The target is a DUF2188 domain-containing protein from a bacterium, and the binder is a nanobody.

Target sequence: MNKPNIHVVRKEDKWAVKRENVNGYAATFDTQADADECGRKLAKQDGVEFYLHGEDGSIRLRDSYGNDPRDVPG
Starting nanobody sequence: QVQLQESGGGLEQPGGSLRLSCATSGVISSFDAVGWYRQAPGKQRELVATFSPNGFINYADFVEGRFTISRDNAKNTVYLQMNGLRPEDTAVYYCHAQRLGRGGIDSDNYWGQGTQVTVSS

A model of the two together, with the target as the first chain:
């Protein structure tokens, strides 16, 4: 079972934390900084990739959190 | 170097449909994001839709379910199905691909030359 990677994206006047392949948002925040903090916490807990998007929608950074067994055969 | 080439633009009536294609010279799964941006006269370039190979899809709020991004991995091609076209959708549509370097701090951005979409009244 693969846990979904985590993205922080701009949505309207807010910032949303969203899991890949999951409908809806895990959380929304007024600032990118707060969404970043929340999203990183979730990515660390799950051992997955974290993606921070800018206001223009492009990826500003990607951080990998852990030695997730999903990247190792068997 | 990665090359992106858009096609499928043209003139449509309000409520009409167009399907844009973006052929890539690279393997789609090698990119961290692939998608579409647009730029209308006098406006800044803005996101329309993007996806990652692992299943993340993000649409701009103005899309409101009218456009669908998709891909054909065998053809290294990304599509934008545009339904319910409005005059406000008139713009040059650019294919964009992004690849992050090790550590996630370097970014290569690749852009196509654009394809014109015009929606008349």
């Amino acid at each position: 079972m693969n846990k979904p990677n985590i993205h922080v994206v701009r949505k309207e006047d807010k910032w949303a934390v969203k899991r890949e392949n999951v409908n809806g948002y895990a959380a929304t925040f007024d600032t990118q900084a707060d969404a970043d903090e929340c999203g990183r916490k979730l990515a660390k807990q799950d051992g997955v990739e974290f993606y921070l998007h800018g206001e223009d929608g492009s990826i500003r950074l990607r951080d990998s959190y852990g030695n997730d067994p999903r990247d190792v055969p068997g | 170097q990665v090359q992106l080439q858009e096609s499928g633009g043209g003139l449509e009536q309000p409520g009409g449909s167009l399907r844009l294609s973006c052929a890539t010279s690279g393997v789609i799964s090698s990119f961290d994001a692939v998608g579409w941006y647009r730029q209308a006269p006098g406006k800044q370039r803005e996101l329309v839709a993007t996806f990652s190979p692992n299943g993340f899809i993000n649409y701009a709020d103005f899309v409101e379910g009218r456009f669908t991004i998709s891909r054909d991995n065998a053809k290294n091609t990304v599509y934008l199905q545009m339904n319910g076209l409005r005059p406000e959708d008139t713009a040059v549509y650019y294919c964009h691909a992004q690849r992050l370097g090790r550590g996630g701090i370097d970014s290569d951005n690749y852009w196509g030359q654009g394809t014109q979409v015009t929606v008349s009244s």

Everything below, the structures as well as whether each change helped or hurt binding, comes from computational prediction, and none of it has been checked by measurement. Residues are numbered sequentially along each chain.

The first variant was D32R + G104Q. Asp32, in the nanobody's CDR1, formed a salt bridge with the target's Arg62, and Gly104, in CDR3, paired backbone to backbone with that same arginine. Logged D32R + G104Q: predicted affinity for the target worsened by a large margin, so the starting design stayed the parent. The model couldn't place this variant reliably, so there are no new contacts to read. A likely contributor is charge, since an arginine at 32 would face Arg62 with repulsion instead of attraction, but the pair can't be separated.

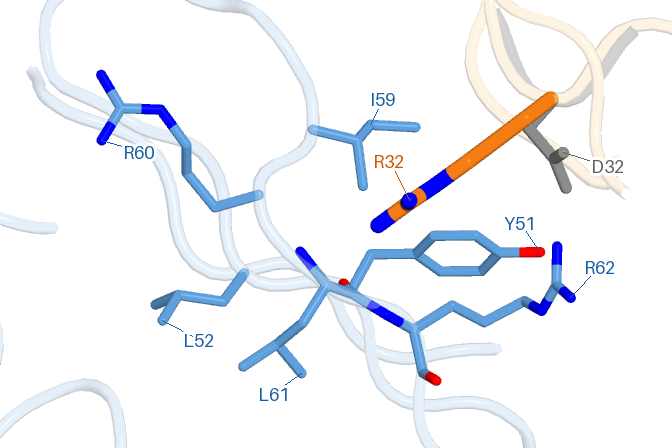
D32R modelled onto the earlier design's pose, with the old side chain in gray, the new one in orange and target residues including Tyr51, Ile59 and Arg62 in blue. Throughout, dashed lines are the polar contacts of just the one model drawn; the text goes by what most predictions agree on, which may be fewer bonds.

Next came G103D + D108Y, both in CDR3. The parent's Gly103 made only marginal contact with the target's Arg62, and Asp108 had no lasting contact with the target at all. The binder bearing G103D + D108Y was predicted to engage the target more tightly than the parent did, so both changes were carried forward. The new Asp103 still only grazed Arg62, and Tyr108 still touched nothing steadily. The contacts don't explain the gain, and nothing here says which change produced it.

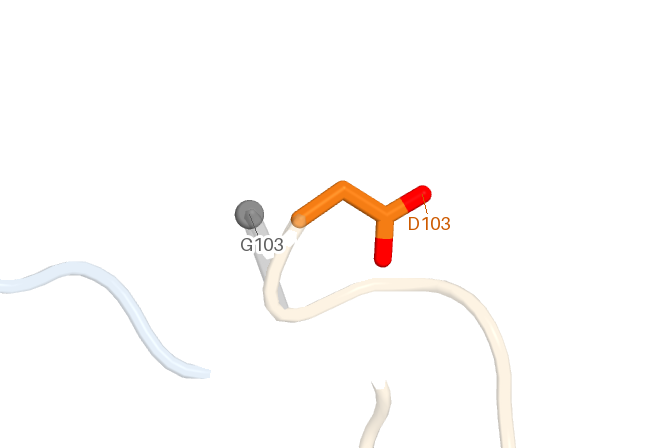
Close-up of G103D, with no target residue near enough to be drawn.

The third variant was a single change, L100Y. Leu100 sits in CDR3, where its side chain lay against the target's Ile59 and Arg62. With L100Y, the modelled interface was plausibly much less stable, and the parent kept its leucine. That is surprising on paper: Tyr100 packed against Ile59, Leu61 and Arg62 and hydrogen-bonded to the backbone of Ile59, Arg60 and Leu61, while binder Asp32 picked up contacts with the target's Tyr51. One thing did go missing, the backbone pairing between Gly104 and Arg62. Perhaps the larger ring disturbed that stretch of the loop, though the contacts alone don't settle it.

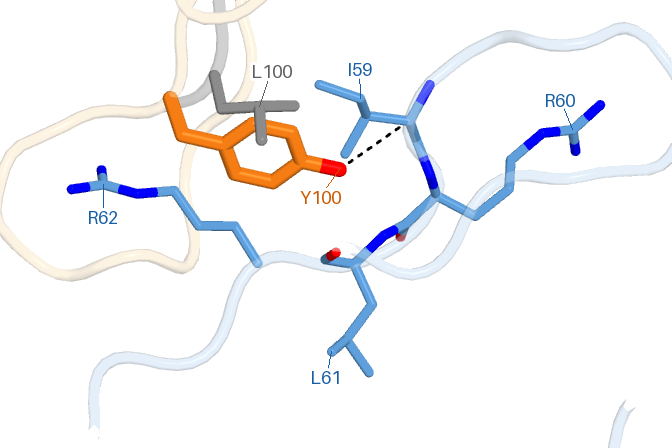
Close-up of L100Y beside the target's Ile59, Arg60, Leu61 and Arg62.

D32E + L100A went back to two of the same positions. In the parent, Asp32 held its salt bridge to the target's Arg62 and Leu100 packed on Ile59 and Arg62. Taken together, D32E + L100A appeared to disfavor binding in the prediction, a plain loss, and the parent was kept. Glu32 preserved the salt bridge and also leaned on Ile59, whereas Ala100 reached only Arg62. Backbone contacts from Gly101 and Gly104 to Arg62 shifted too. A plausible reading is that alanine is too small to replace leucine's greasy contact with Ile59, but the glutamate may have played a part.

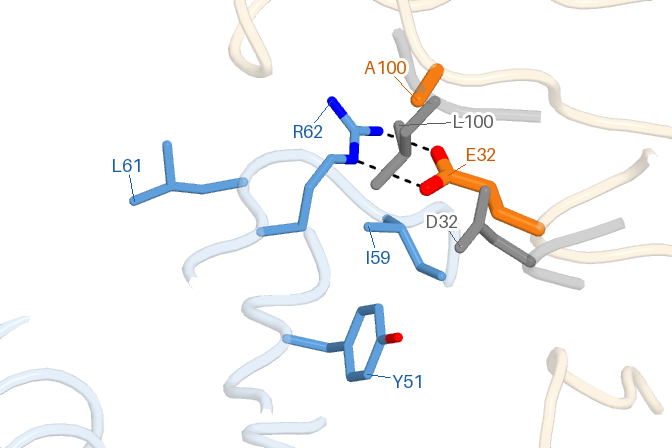
Close-up of D32E and L100A near the target's Tyr51, Ile59, Leu61 and Arg62.

Then N54T, on its own, in CDR2. Asn54 touched the target through its backbone, which hydrogen-bonded to Asn21. N54T in the binder was predicted to strengthen binding to the target, and Thr54 joined the parent. The backbone bond to Asn21 survived, and Thr54 added a hydrogen bond to the target's Glu20. Nearby, Gly55 gained a backbone pairing with Asn21 and Phe56 reached His53. The likely reason is that a small hydroxyl side chain suits the spot beside Glu20.

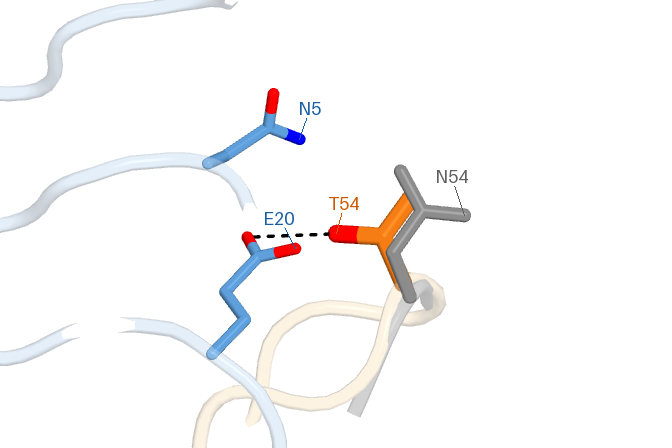
Close-up of N54T beside the target's Asn5 and Glu20.

L100D + G104L returned to CDR3. Leu100 was still packing on the target's Ile59 and Arg62, and Gly104 was still paired with Arg62 through the backbone. The predicted interaction between the target and the L100D + G104L variant suffered badly, and the parent stood. Asp100 did form a salt bridge with Arg62, but it no longer packed on Ile59, and Leu104 held no steady contact. The added charge pairing apparently didn't make up for the lost hydrophobic contact and backbone pairing, though the two changes can't be judged apart.

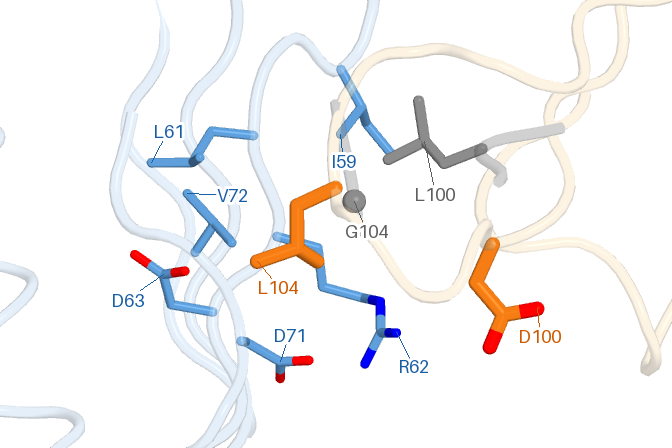
Close-up of L100D and G104L, with target residues including Ile59, Leu61, Arg62 and Asp63.

T54L tested the newly acquired threonine alone. Thr54 hydrogen-bonded to the target's Glu20, and its backbone bonded to Asn21. Logged T54L: predicted affinity for the target worsened, a plain loss, and threonine stayed in the parent. Leu54 kept the backbone bond but lost the one to Glu20. That fits simple polarity, since leucine's side chain can't hydrogen-bond to a glutamate.

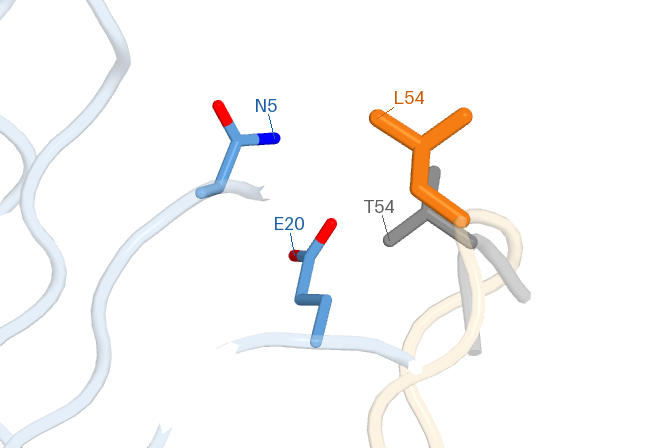
Close-up of T54L beside the target's Asn5 and Glu20.

F56S + G104Y came next. Phe56, in CDR2, packed against the target's His7, Val9, Lys18, Glu20 and His53, the broadest side-chain contact in the parent, and Gly104 kept its backbone pairing with Arg62. The binder bearing F56S + G104Y was predicted to engage the target far less tightly than the parent did, so neither change was kept. No trustworthy placement came out, so the new contacts are unknown. Serine is small and polar and couldn't fill in for a large aromatic ring, which probably mattered, but Tyr104 may have done harm as well.

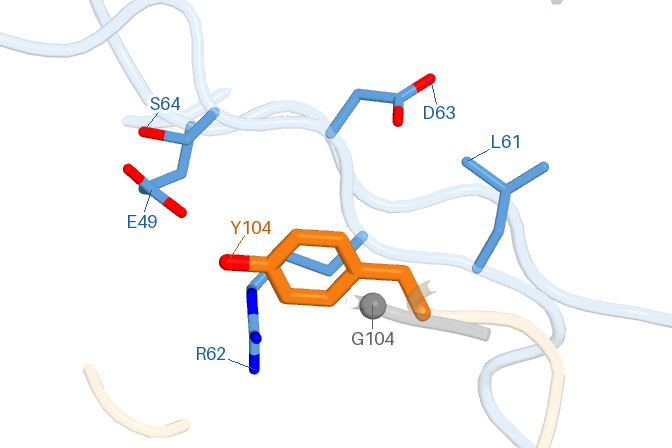
G104Y modelled onto the earlier design's pose, near target residues including Glu49, Leu61, Arg62 and Asp63.

T54E + N58E put two acids into CDR2. Thr54 had its bonds to the target's Glu20 and Asn21, and Asn58 hydrogen-bonded to Lys11. The interface after T54E + N58E was plausibly less stable in the model, again a plain loss, and the parent was unchanged. Glu58 looked good in isolation, with a salt bridge to Lys11 and contacts to Tyr25. Glu54 bonded to Asn5 and kept the backbone bond to Asn21, but it sat close to Glu20. Repulsion between those two acids is the likeliest cost, though no variant tested N58E alone.

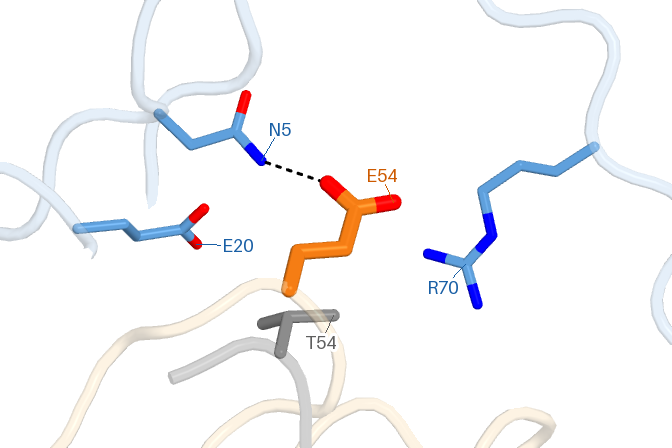
Close-up of T54E near the target's Asn5, Glu20 and Arg70.

D32N + L100P followed. Asp32 still held the salt bridge to the target's Arg62, and Leu100 still packed on Ile59 and Arg62. Taken as a pair, D32N + L100P appeared to disfavor binding strongly in the prediction, and the parent stayed put. The variant's position on the target was too uncertain to read contacts from. Asparagine carries no charge, so it couldn't have kept the salt bridge, and that may be part of the story. Proline's share is unknown.

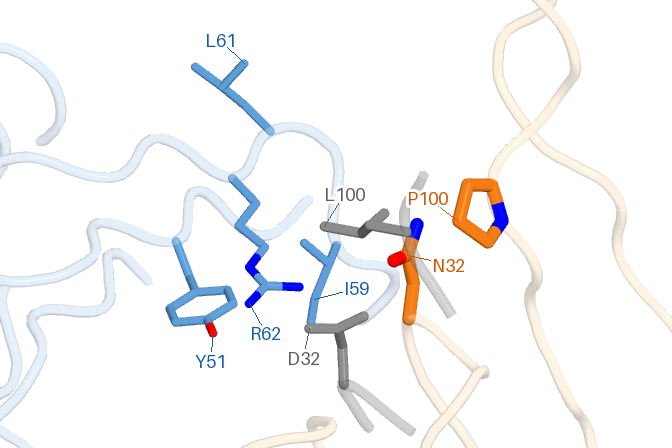
Close-up of D32N and L100P near the target's Tyr51, Ile59, Leu61 and Arg62.

A33L + I57L paired a CDR1 change with a CDR2 change. Ala33 only just reached the target's Ile59, and Ile57 had no steady contact. A33L + I57L in the binder was predicted to strengthen binding to the target, and both leucines entered the parent. Leu33 packed on His53 and Ile59, while Leu57 merely brushed Lys18. Framework residue Leu47 now packed on Gly57, and Tyr37 gave up its bond to the backbone of Ser58. The larger hydrophobic side chain at 33 is the more visible gain, but I57L wasn't tested separately.

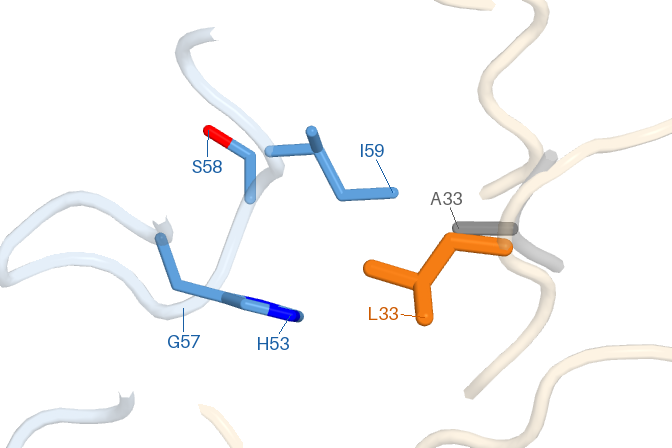
Close-up of A33L near the target's His53, Gly57, Ser58 and Ile59.

L33F + F56K changed two hydrophobic residues at once. Leu33 packed on the target's His53 and Ile59, and Phe56 on His7, Val9, Glu20 and His53. The predicted interaction between the target and the L33F + F56K variant suffered heavily, so the parent kept both residues. Here too the model gave no dependable pose. Lysine is charged and lacks phenylalanine's aromatic ring, so losing that packing is a reasonable suspect, but the bulkier Phe33 can't be cleared.

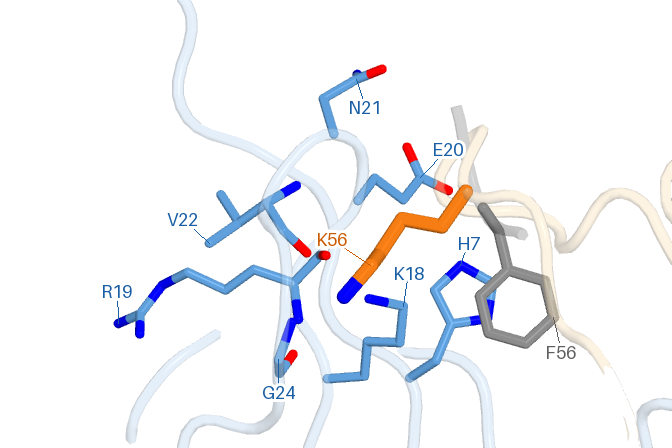
F56K modelled onto the earlier design's pose, near target residues including His7, Lys18, Glu20 and Asn21.

G55Y + H96S was next. Gly55, in CDR2, paired backbone to backbone with the target's Asn21, and His96, in CDR3, had no steady contact. Logged G55Y + H96S: predicted affinity for the target worsened by a large margin, and the parent remained. Tyr55 kept the backbone pairing and packed on Asn21 as well, while Ser96 touched nothing steadily. However, Ser52 lost its hydrogen bond to Glu20, and Thr54 lost its backbone bond to Asn21. The bulky ring may have pushed its neighbors out of place, though the effect of H96S is not known.

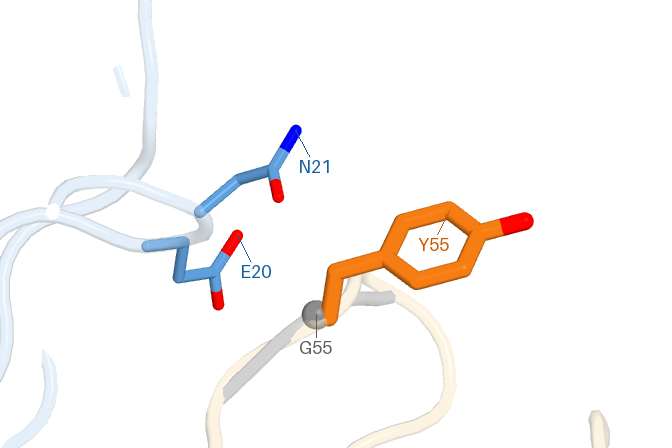
Close-up of G55Y beside the target's Glu20 and Asn21.

L33I + G104A made two small swaps. Leu33 covered the target's His53 and Ile59, and Gly104 was paired with Arg62 through the backbone. The binder bearing L33I + G104A was predicted to engage the target less tightly than the parent did, a plain loss, and it was set aside. Ile33 held on to Ile59 but not His53. Ala104 packed on Arg62 without the backbone pairing. Either loss could account for the result, even with side chains this similar in size and character.

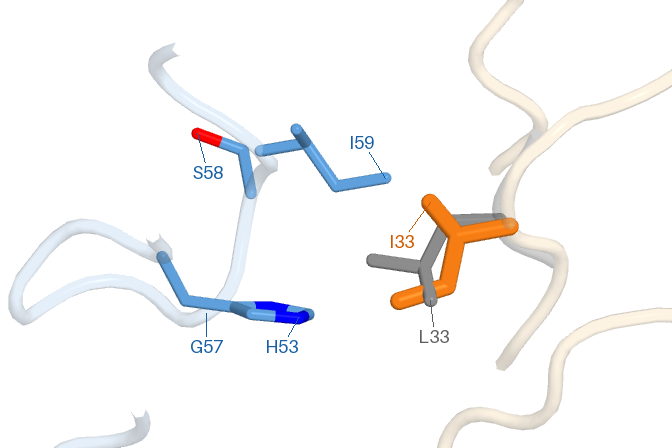
Close-up of L33I near the target's His53, Gly57, Ser58 and Ile59.

L33G + T54N affected CDR1 and CDR2. Leu33 was packing on the target's His53 and Ile59, and Thr54 was bonded to Glu20 and, through its backbone, to Asn21. The interface after L33G + T54N was plausibly far less stable in the model, and the parent was retained. Gly33 hardly met Ile59, and Asn54 kept only the backbone bond. Tyr37 regained its bond to the backbone of Ser58, but Leu47 no longer packed on Gly57. Glycine has no side chain to pack with, which probably hurt, alongside the lost bond to Glu20.

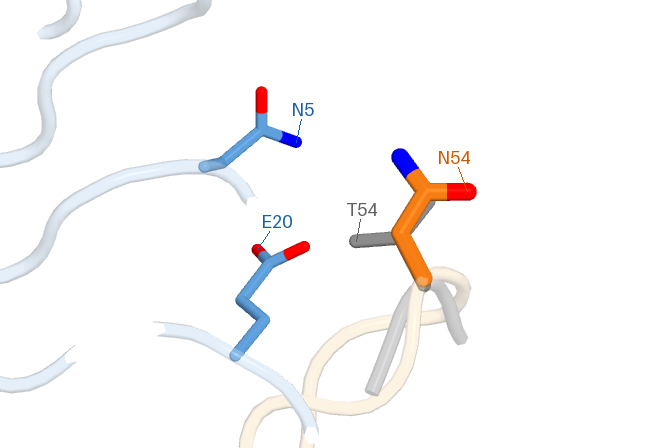
Close-up of T54N beside the target's Asn5 and Glu20.

The last variant was Y59S + D103N. Tyr59, in CDR2, contacted the target's Lys11 through a backbone hydrogen bond, and Asp103, in CDR3, barely met Arg62. Taken together, Y59S + D103N appeared to be roughly binding-neutral in the prediction, so the parent was not replaced. Ser59 kept the backbone bond, and Asn103 had the same faint contact as before. Only Leu47's packing on Gly57 disappeared. A backbone contact can outlast a side-chain swap, which probably explains the tolerance at 59.

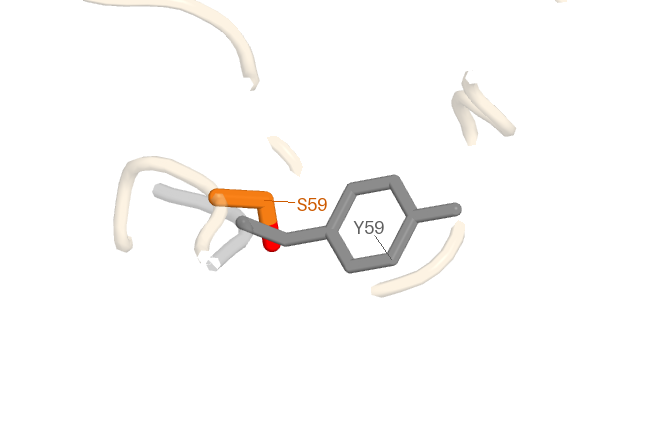
Close-up of Y59S, with no target residue near enough to be drawn.

The overall best was therefore the parent that came out of A33L + I57L, which also carries N54T, G103D and D108Y. It was predicted to bind far better than the starting design.

Final nanobody sequence: QVQLQESGGGLEQPGGSLRLSCATSGVISSFDLVGWYRQAPGKQRELVATFSPTGFLNYADFVEGRFTISRDNAKNTVYLQMNGLRPEDTAVYYCHAQRLGRDGIDSYNYWGQGTQVTVSS

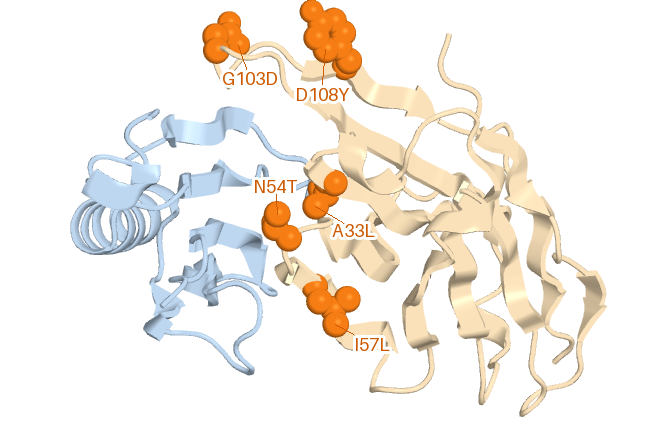
The whole final complex, with the target in pale blue, the binder in pale orange and the side chains that differ from the start as orange spheres.

So what does this target want from a binder? The predictions favor a hydrophobic side chain of the right size at two places around Ile59: leucine at 100 and leucine at 33. Tyrosine at 100 did badly by itself, and the other replacements at either position lost out too, though always in company. At 54 they favor a small hydroxyl residue beside Glu20. That is the best-supported lesson, because threonine beat asparagine and leucine in single changes. Avoid another acid there.

Keep the phenylalanine at 56, whose ring covers His7, Val9, Glu20 and His53; both polar replacements came with large predicted losses. Keep an acid at 32 for Arg62, preferably aspartate, although every test there had a partner change. Leave glycine at 104, where four different side chains all accompanied losses, and probably at 55, which was tested once. Positions 59 and 103 look forgiving. The gains that arrived with 57, 103 and 108 have no clear explanation in the contacts, so treat those residues as passengers that may or may not be helping.